# Mutations in a helical minibinder against a Gp5/Vgr OB-fold protein

The target was a Gp5/type VI secretion system Vgr protein OB-fold domain-containing protein, with the sequence: MSPQKTAAGGNPTKYYGKYRGLVINNIDPEQIGRIMAQVPDVLGEIPSSWAMPCVPSAGIQSGVFVVPPLGSQVWIEFEQGDPDYPIWTGGFWGIVGEVPVFAIAPPAIPPGVNICLQTPAQNMLLISDAPPTPVTGGIVMKSTTGAMIVVNDSGIYISNGKGAMITMVGPAVDVNLGALTAI

The site consisted mostly of loops, with a few strand residues. It was contacted by two helices of a 71-residue minibinder, whose starting sequence was: GKKKYKKKYEYYRKKMKYYLKKVMKYSKKLQKFGIDERGSKKFKRVKKKYLYYLKKFEKYQKKLKRYRKKR

Predicted structure:
């Protein structure tokens, strides 16, 4: 738990493995996904340098771009153990209340799963093995205020959350619950 | 001596912490602007302050790193 002191007249202390970090700044002026974190087990009260992202893929005009929100928890590693060169390598939740609700409700019954991408404002993309309904199960795109597209084995359902709808169920294409129907 | 080195380290440490508070303050302010506001004069003014304090914070953070490596 205590920061390891550099030995007098010896080699610098190296820090290998993963350490818990708390995101305290995520506005990277270079816009490459860097964050600053508190890493008390290594850095004590001094915050990290800019931590480089470790993402599944990053190339010229390609890759996965994700920036952890302020106050979120991340895993921090250090390049070759050097505490001046931190890397954030993913996030973790501390309690169930932090997890996006749509990732766990409705639950996918094992071996089924839910795969959820959600922003803090709750714009969401979900791939779910939960049973299909017009509002959940299968592939779901949903905005903060309830506009959605649902694609599953029961049909395709498009709603703007304000009364406009296009649905495809069986052979029928319906606009606004049957105001216009094509078969 | 050792006493002068310790006073310099504590000076840099206090400066780093001061500028860190400012960086966090302006980072939070920037995050309260909506997407439609991010071209505004107010947004640009807050961003300039954020970058100024970030540069200052990084200056003293770098000085502290040099003092750790020399020990």
């Amino acid at each position: 738990m205590s920061p390891q002191k550099t030995a007098a007249g010896g080699n610098p202390t190296k820090y290998y493995g993963k350490y818990r970090g708390l995101v305290i700044n995520n506005i990277d002026p270079e816009q490459i996904g860097r964050i600053m974190a508190q890493v008390p087990d290594v850095l004590g009260e001094i915050p990290s340098s800019w931590a480089m992202p470790c993402v599944p893929s990053a190339g010229i005009q390609s890759g996965v771009f994700v920036v952890p929100p302020l106050g979120s928890q991340v895993w921090i590693e250090f390049e070759q153990g050097d505490p001046d060169y931190p890397i954030w390598t993913g996030g973790f939740w501390g309690i169930v209340g932090e997890v996006p609700v749509f990732a766990i409700a409705p639950p996918a019954i094992p071996p089924g799963v839910n795969i959820c991408l959600q922003t803090p404002a709750q714009n969401m993309l979900l791939i779910s093995d939960a049973p299909p309904t017009p509002v959940t199960g299968g592939i779901v795109m949903k905005s903060t205020t309830g506009a959605m597209i649902v694609v599953n084995d029961s049909g395709i359902y498009i709603s703007n959350g304000k009364g406009a709808m296009i649905t495809m169920v069986g052979p029928a294409v319906d606009v606004n619950l049957g105001a216009l129907t094509a078969i | 001596g050792k006493k002068k080195y310790k006073k310099k380290y504590e000076y840099y440490r206090k400066k780093m912490k001061y500028y860190l508070k400012k960086v966090m303050k302006y980072s939070k302010k920037l995050q309260k602007f909506g997407i439609d506001e991010r071209g505004s004069k107010k947004f640009k003014r807050v961003k300039k302050k954020y970058l100024y304090y970030l540069k200052k914070f990084e200056k003293y953070q770098k000085k502290l790193k040099r003092y750790r490596k020399k020990r």

The target offered nonpolar surface at Ile24, Ile27, Pro29, Met36, Leu43, Ile46, Pro47, Trp50 and Leu70, and negative charge at Glu45 and Asp84. All structures were predicted, and the binding outcomes were computed from them rather than measured.

(1) With binder leucine 54 changed to valine, the modelled complex seemed more loosely bound than with the starting design. In helix 2, Leu54 had rested against target Pro29 and Trp50. The variant could not be placed reliably, but valine is shorter and less suited to a helix, and may have failed to reach these rings.

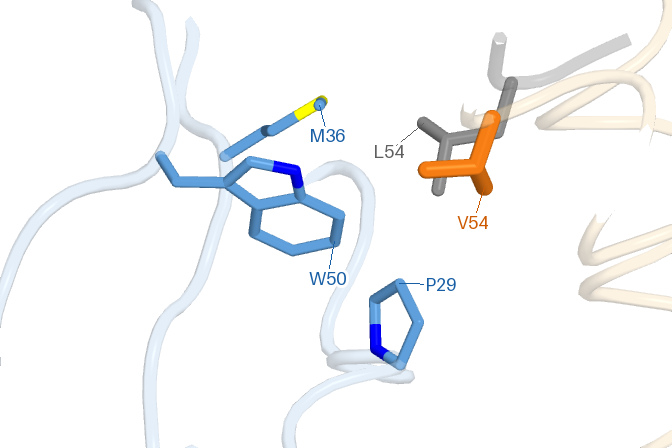
Leucine 54 to valine near target Pro29, Met36 and Trp50, with the old side chain gray, the new one orange and target residues blue. Dashes in these pictures mark polar contacts in a single prediction; the text follows the consensus of the predictions, so the two can differ.

(2) The binder received phenylalanine 57 to isoleucine and glutamate 58 to lysine; predicted affinity decreased relative to the running best. Phe57 had covered target Met36 and Pro47, while Glu58 had hydrogen-bonded to target Trp50. No dependable pose emerged, though lysine cannot accept a hydrogen bond from an indole.

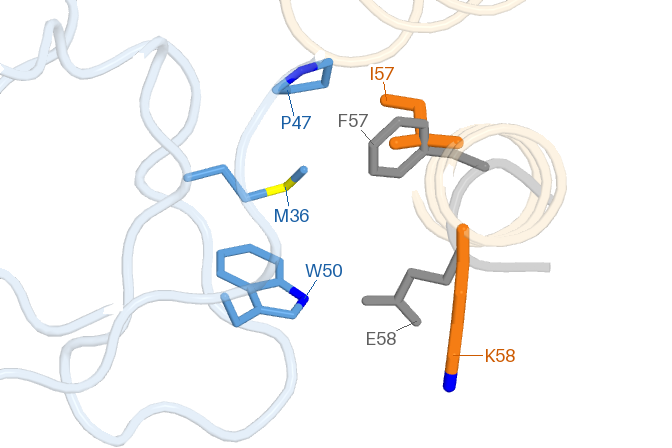
Phenylalanine 57 to isoleucine and glutamate 58 to lysine, with target Met36, Pro47 and Trp50.

(3) Introduced into the binder, methionine 16 to tryptophan and leucine 54 to arginine compromised predicted affinity. Met16, in helix 1, had lain against target Ile46 and Pro47. The new contacts were uncertain; added bulk there, or a charge beside target Pro29 and Trp50, could have been responsible.

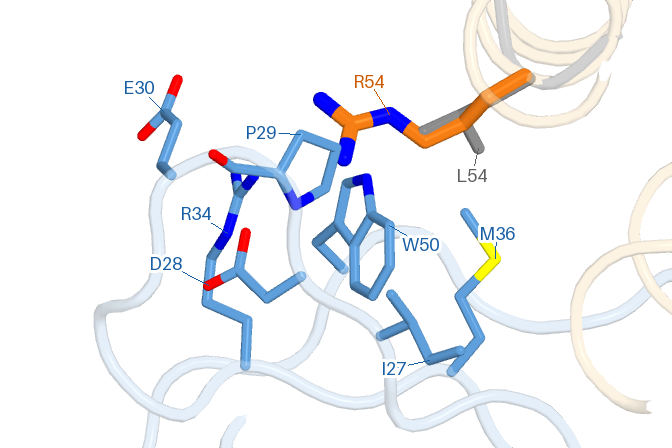
Leucine 54 to arginine, overlaid on the earlier pose, near target Pro29, Arg34 and Trp50.

(4) For the methionine 16 to phenylalanine variant, binding was expected to be weaker than the running best's. Its placement was unresolved, but a rigid ring plausibly fitted target Ile46 and Pro47 less well than flexible methionine had.

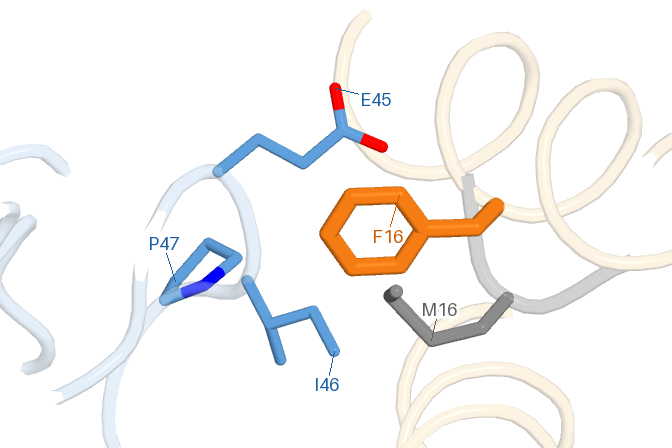
Methionine 16 to phenylalanine, with target Glu45, Ile46 and Pro47.

(5) The phenylalanine 57 to isoleucine variant's predicted grip on the target was looser than the running best's. This mutation from trial 2 was therefore harmful alone. Although no trustworthy pose was obtained, the result suggested that target Met36 and Pro47 suited a broad ring better than a branched chain.

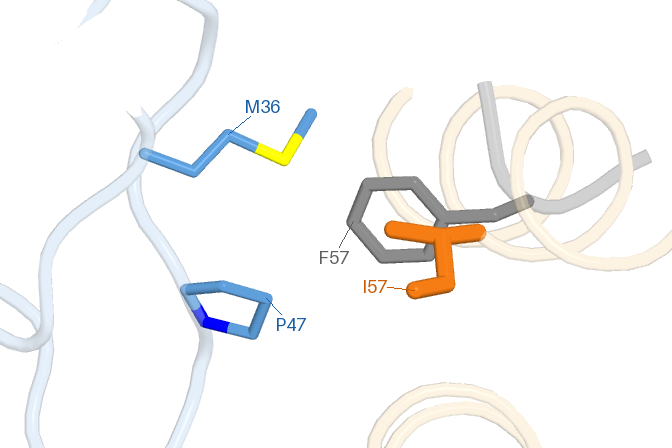
Phenylalanine 57 to isoleucine, with target Met36 and Pro47.

(6) With tyrosine 9 to glutamate and leucine 54 to isoleucine, the modelled complex seemed more loosely bound. Binder Tyr9 had only grazed target Ile46, so altered branching against target Pro29 and Trp50 was a plausible cause. However, the geometry was uncertain and neither mutation was tested alone.

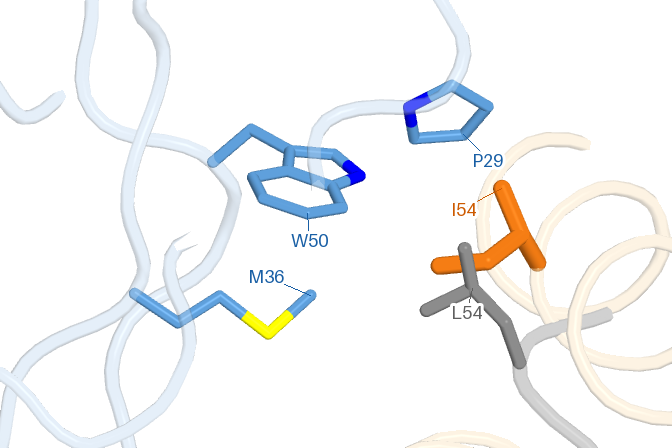
Leucine 54 to isoleucine, with target Pro29, Met36 and Trp50.

(7) The binder received glutamine 61 to arginine and arginine 71 to glutamate; predicted affinity increased, and both were carried forward. Gln61 had hydrogen-bonded to the target backbone at Pro47 and Ser48. The longer Arg61 kept the Pro47 bond and lay along target Ile46, Ser48 and Ser49, which may have helped, while binder position 71 made no lasting contact in either form. Elsewhere, binder Arg68 gained a hydrogen bond to the backbone of target Leu43. The binder lost Leu30's contact with target Ile27, Lys65's hydrogen bond to target Ser49 and Lys69's salt bridge with target Asp84.

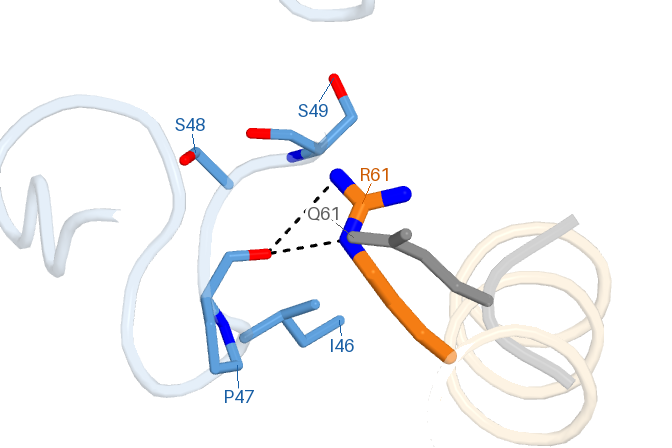
Glutamine 61 to arginine, with target Ile46, Pro47, Ser48 and Ser49.

(8) Introduced into the binder, lysine 28 to phenylalanine left predicted affinity about the same, and it was not kept. Lys28 had only brushed target Leu70, and the ring found no stable partner, suggesting a peripheral position.

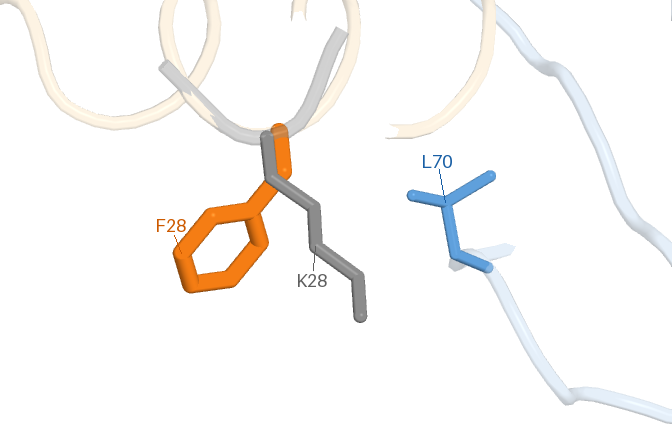
Lysine 28 to phenylalanine, with target Leu70.

(9) For the variant with serine 27 to alanine and tyrosine 50 to tryptophan, binding was expected to be far weaker than the running best's. Binder Ser27 had made only glancing contacts, whereas binder Tyr50 had pressed against target Ile27 and hydrogen-bonded to its backbone and to target Asn25. Losing the tyrosine hydroxyl was a likely cause, although the mutations were paired and the new pose was unreliable.

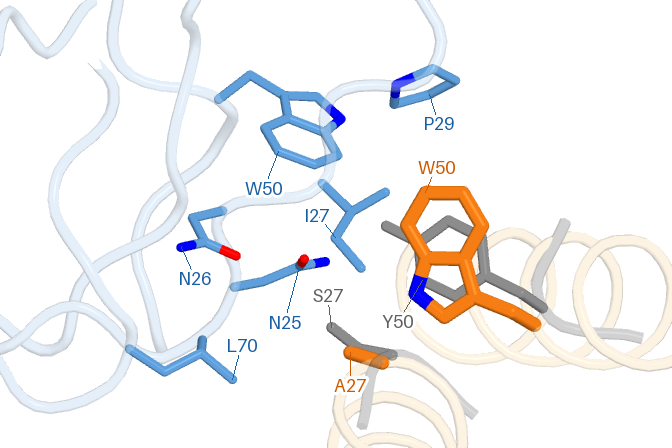
Serine 27 to alanine and tyrosine 50 to tryptophan, near target Asn25, Ile27 and Pro29.

(10) With methionine 16 to lysine, methionine 24 to serine and leucine 54 to lysine, the binder's predicted grip was far looser than before. Met16 had contacted target Pro47, Met24 had skimmed target Ile24, and Leu54 had met target Pro29 and Trp50. No clear arrangement was predicted, but burying two charges against nonpolar rings would probably have been costly.

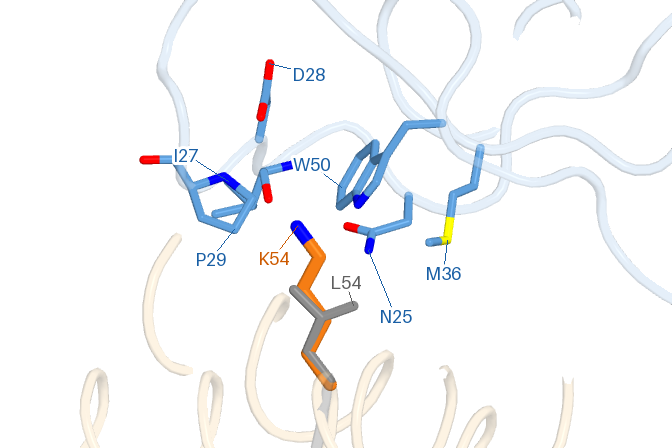
Leucine 54 to lysine, overlaid on the earlier pose, near target Pro29, Met36 and Trp50.

(11) With leucine 54 to isoleucine and glutamate 58 to leucine, the modelled complex seemed more loosely bound. Binder Glu58 had leaned on target Met36 and made a hydrogen bond to target Trp50, which leucine cannot form. The pose was uncertain, and either that loss or the reshaped binder position 54 could have mattered.

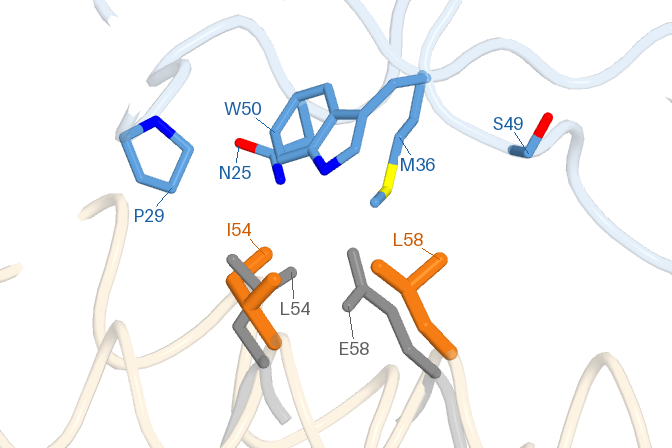
Leucine 54 to isoleucine and glutamate 58 to leucine, near target Pro29, Met36 and Trp50.

(12) The binder received lysine 65 to leucine; predicted affinity increased, and the variant became the running best. Late in helix 2, Lys65 had formed a salt bridge with target Asp84, whereas Leu65 settled against target Ile46. Covering this nonpolar side chain was apparently worth more than the ion pair.

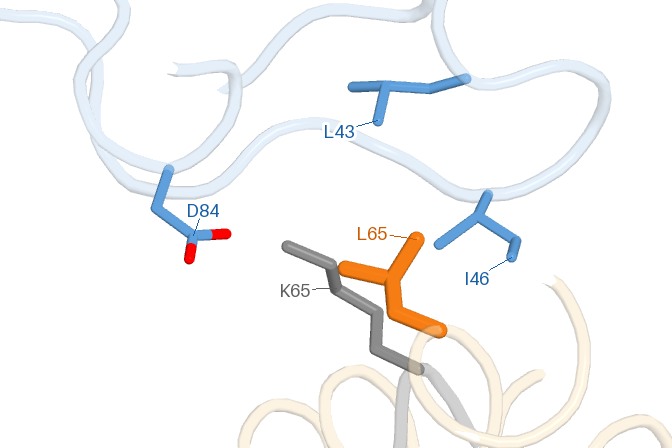
Lysine 65 to leucine, with target Leu43, Ile46 and Asp84.

(13) Introduced into the binder, serine 27 to methionine improved predicted affinity and was retained. From helix 1, the small serine had scarcely reached target Asn25 and Ile27. Methionine fitted against both and against target Leu70, probably filling space left open.

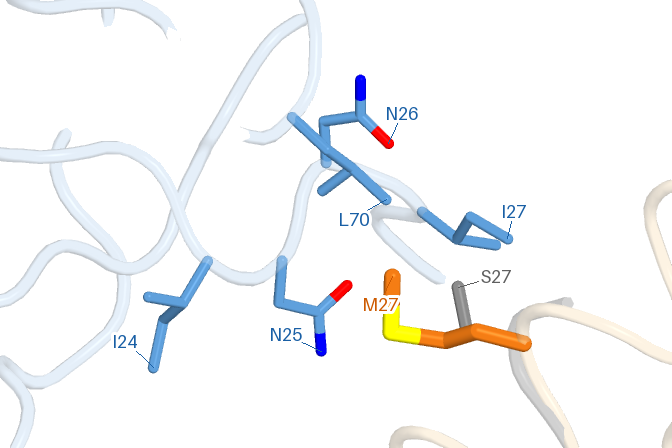
Serine 27 to methionine, near target Asn25, Ile27 and Leu70.

(14) For the variant with leucine 64 to alanine, lysine 70 to alanine and glutamate 71 to leucine, binding was expected to be stronger than the running best's, and all three were kept. Ala64 gave up most of leucine's contact with target Ile46, and binder positions 70 and 71 still had no steady partners. However, binder Arg68 now lay against target Ile46, and binder Tyr9 hydrogen-bonded to target Glu45. The smaller Ala64 may have made room for the arginine, but no mutation could be credited individually.

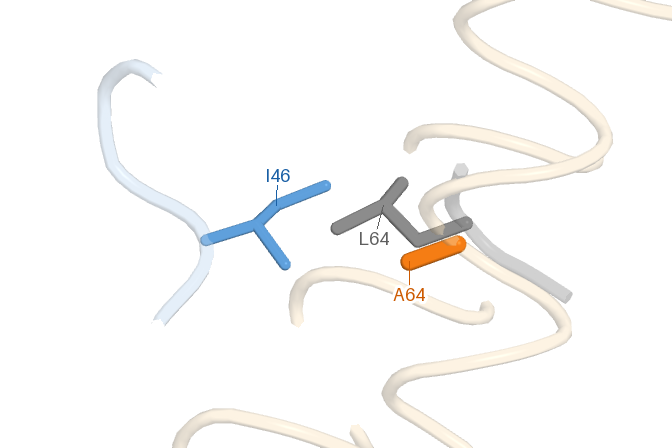
Leucine 64 to alanine, with target Ile46.

(15) With leucine 54 to methionine and glutamate 58 to tryptophan, the binder's predicted grip was far looser than before. Met54 still touched target Trp50 but lost Pro29. Trp58 spread over target Met36, Ser49 and Trp50 without glutamate's hydrogen bond. The added nonpolar contact apparently could not offset one or both losses.

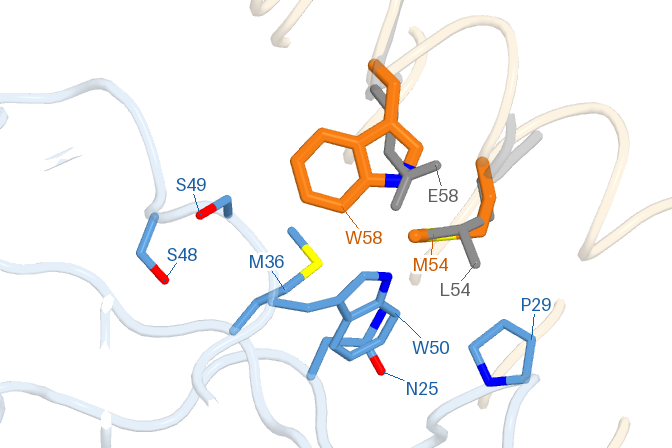
Leucine 54 to methionine and glutamate 58 to tryptophan, near target Pro29, Met36, Ser49 and Trp50.

(16) With glutamine 31 to alanine and lysine 69 to arginine, the modelled complex seemed more tightly bound, and both were retained. Ala31 shed glutamine's faint contacts with target Ile27 and Leu70. Arg69 formed a salt bridge with target Asp84, which lysine had hardly reached in the running best, and binder Met24 closed onto target Ile24. Either new contact could have contributed.

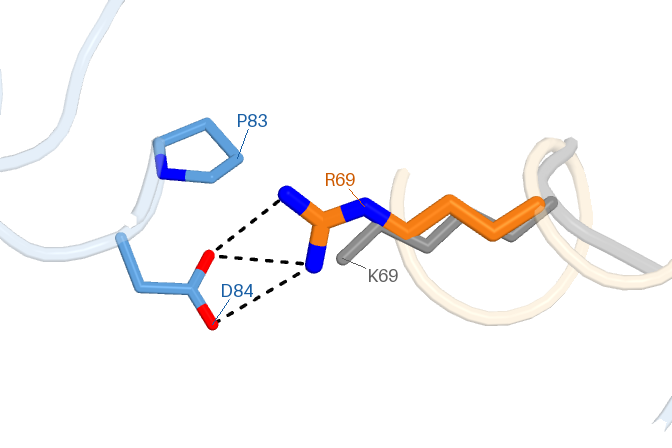
Lysine 69 to arginine, with target Pro83 and Asp84.

The best design came from trial 16, combined the mutations of trials 7, 12, 13, 14 and 16, and was predicted to bind far better than the start, with a confidently modelled interface. Its sequence was: GKKKYKKKYEYYRKKMKYYLKKVMKYMKKLAKFGIDERGSKKFKRVKKKYLYYLKKFEKYRKKALRYRRAL

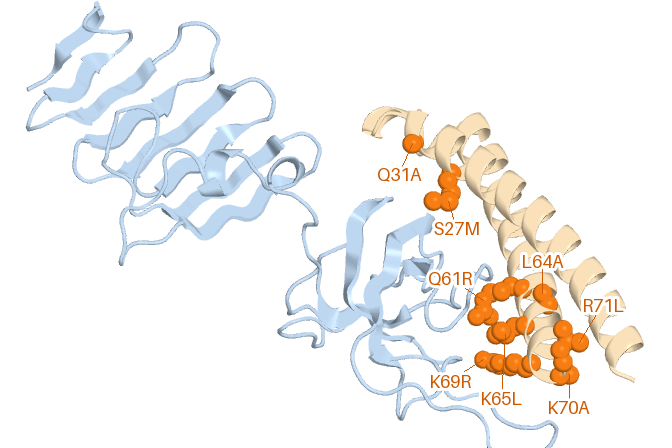
The final complex, with the target pale blue, the binder pale orange and side chains differing from the start as orange spheres.

Overall, the predictions favored preserving the binder's core: Leu54 against target Pro29 and Trp50, aromatic Phe57 over target Met36 and Pro47, and flexible Met16 on target Ile46 and Pro47. They also favored the hydrogen-bonding binder residues Tyr50, at target Asn25 and Ile27, and Glu58, at target Trp50, although neither was mutated alone. Every variant that altered these five positions fared worse, arguing against β-branched residues, positive charges or larger rings where they were tried.

Around that core, the predictions favored nonpolar side chains long enough to reach the target, namely Met27 and Leu65. The preferred combinations also placed binder Arg61 and Arg68 along target loop backbone, with a small Ala64 between them, and binder Arg69 opposite target Asp84. Binder Arg13 and Lys17, never varied, supplied positive charge to target Glu45.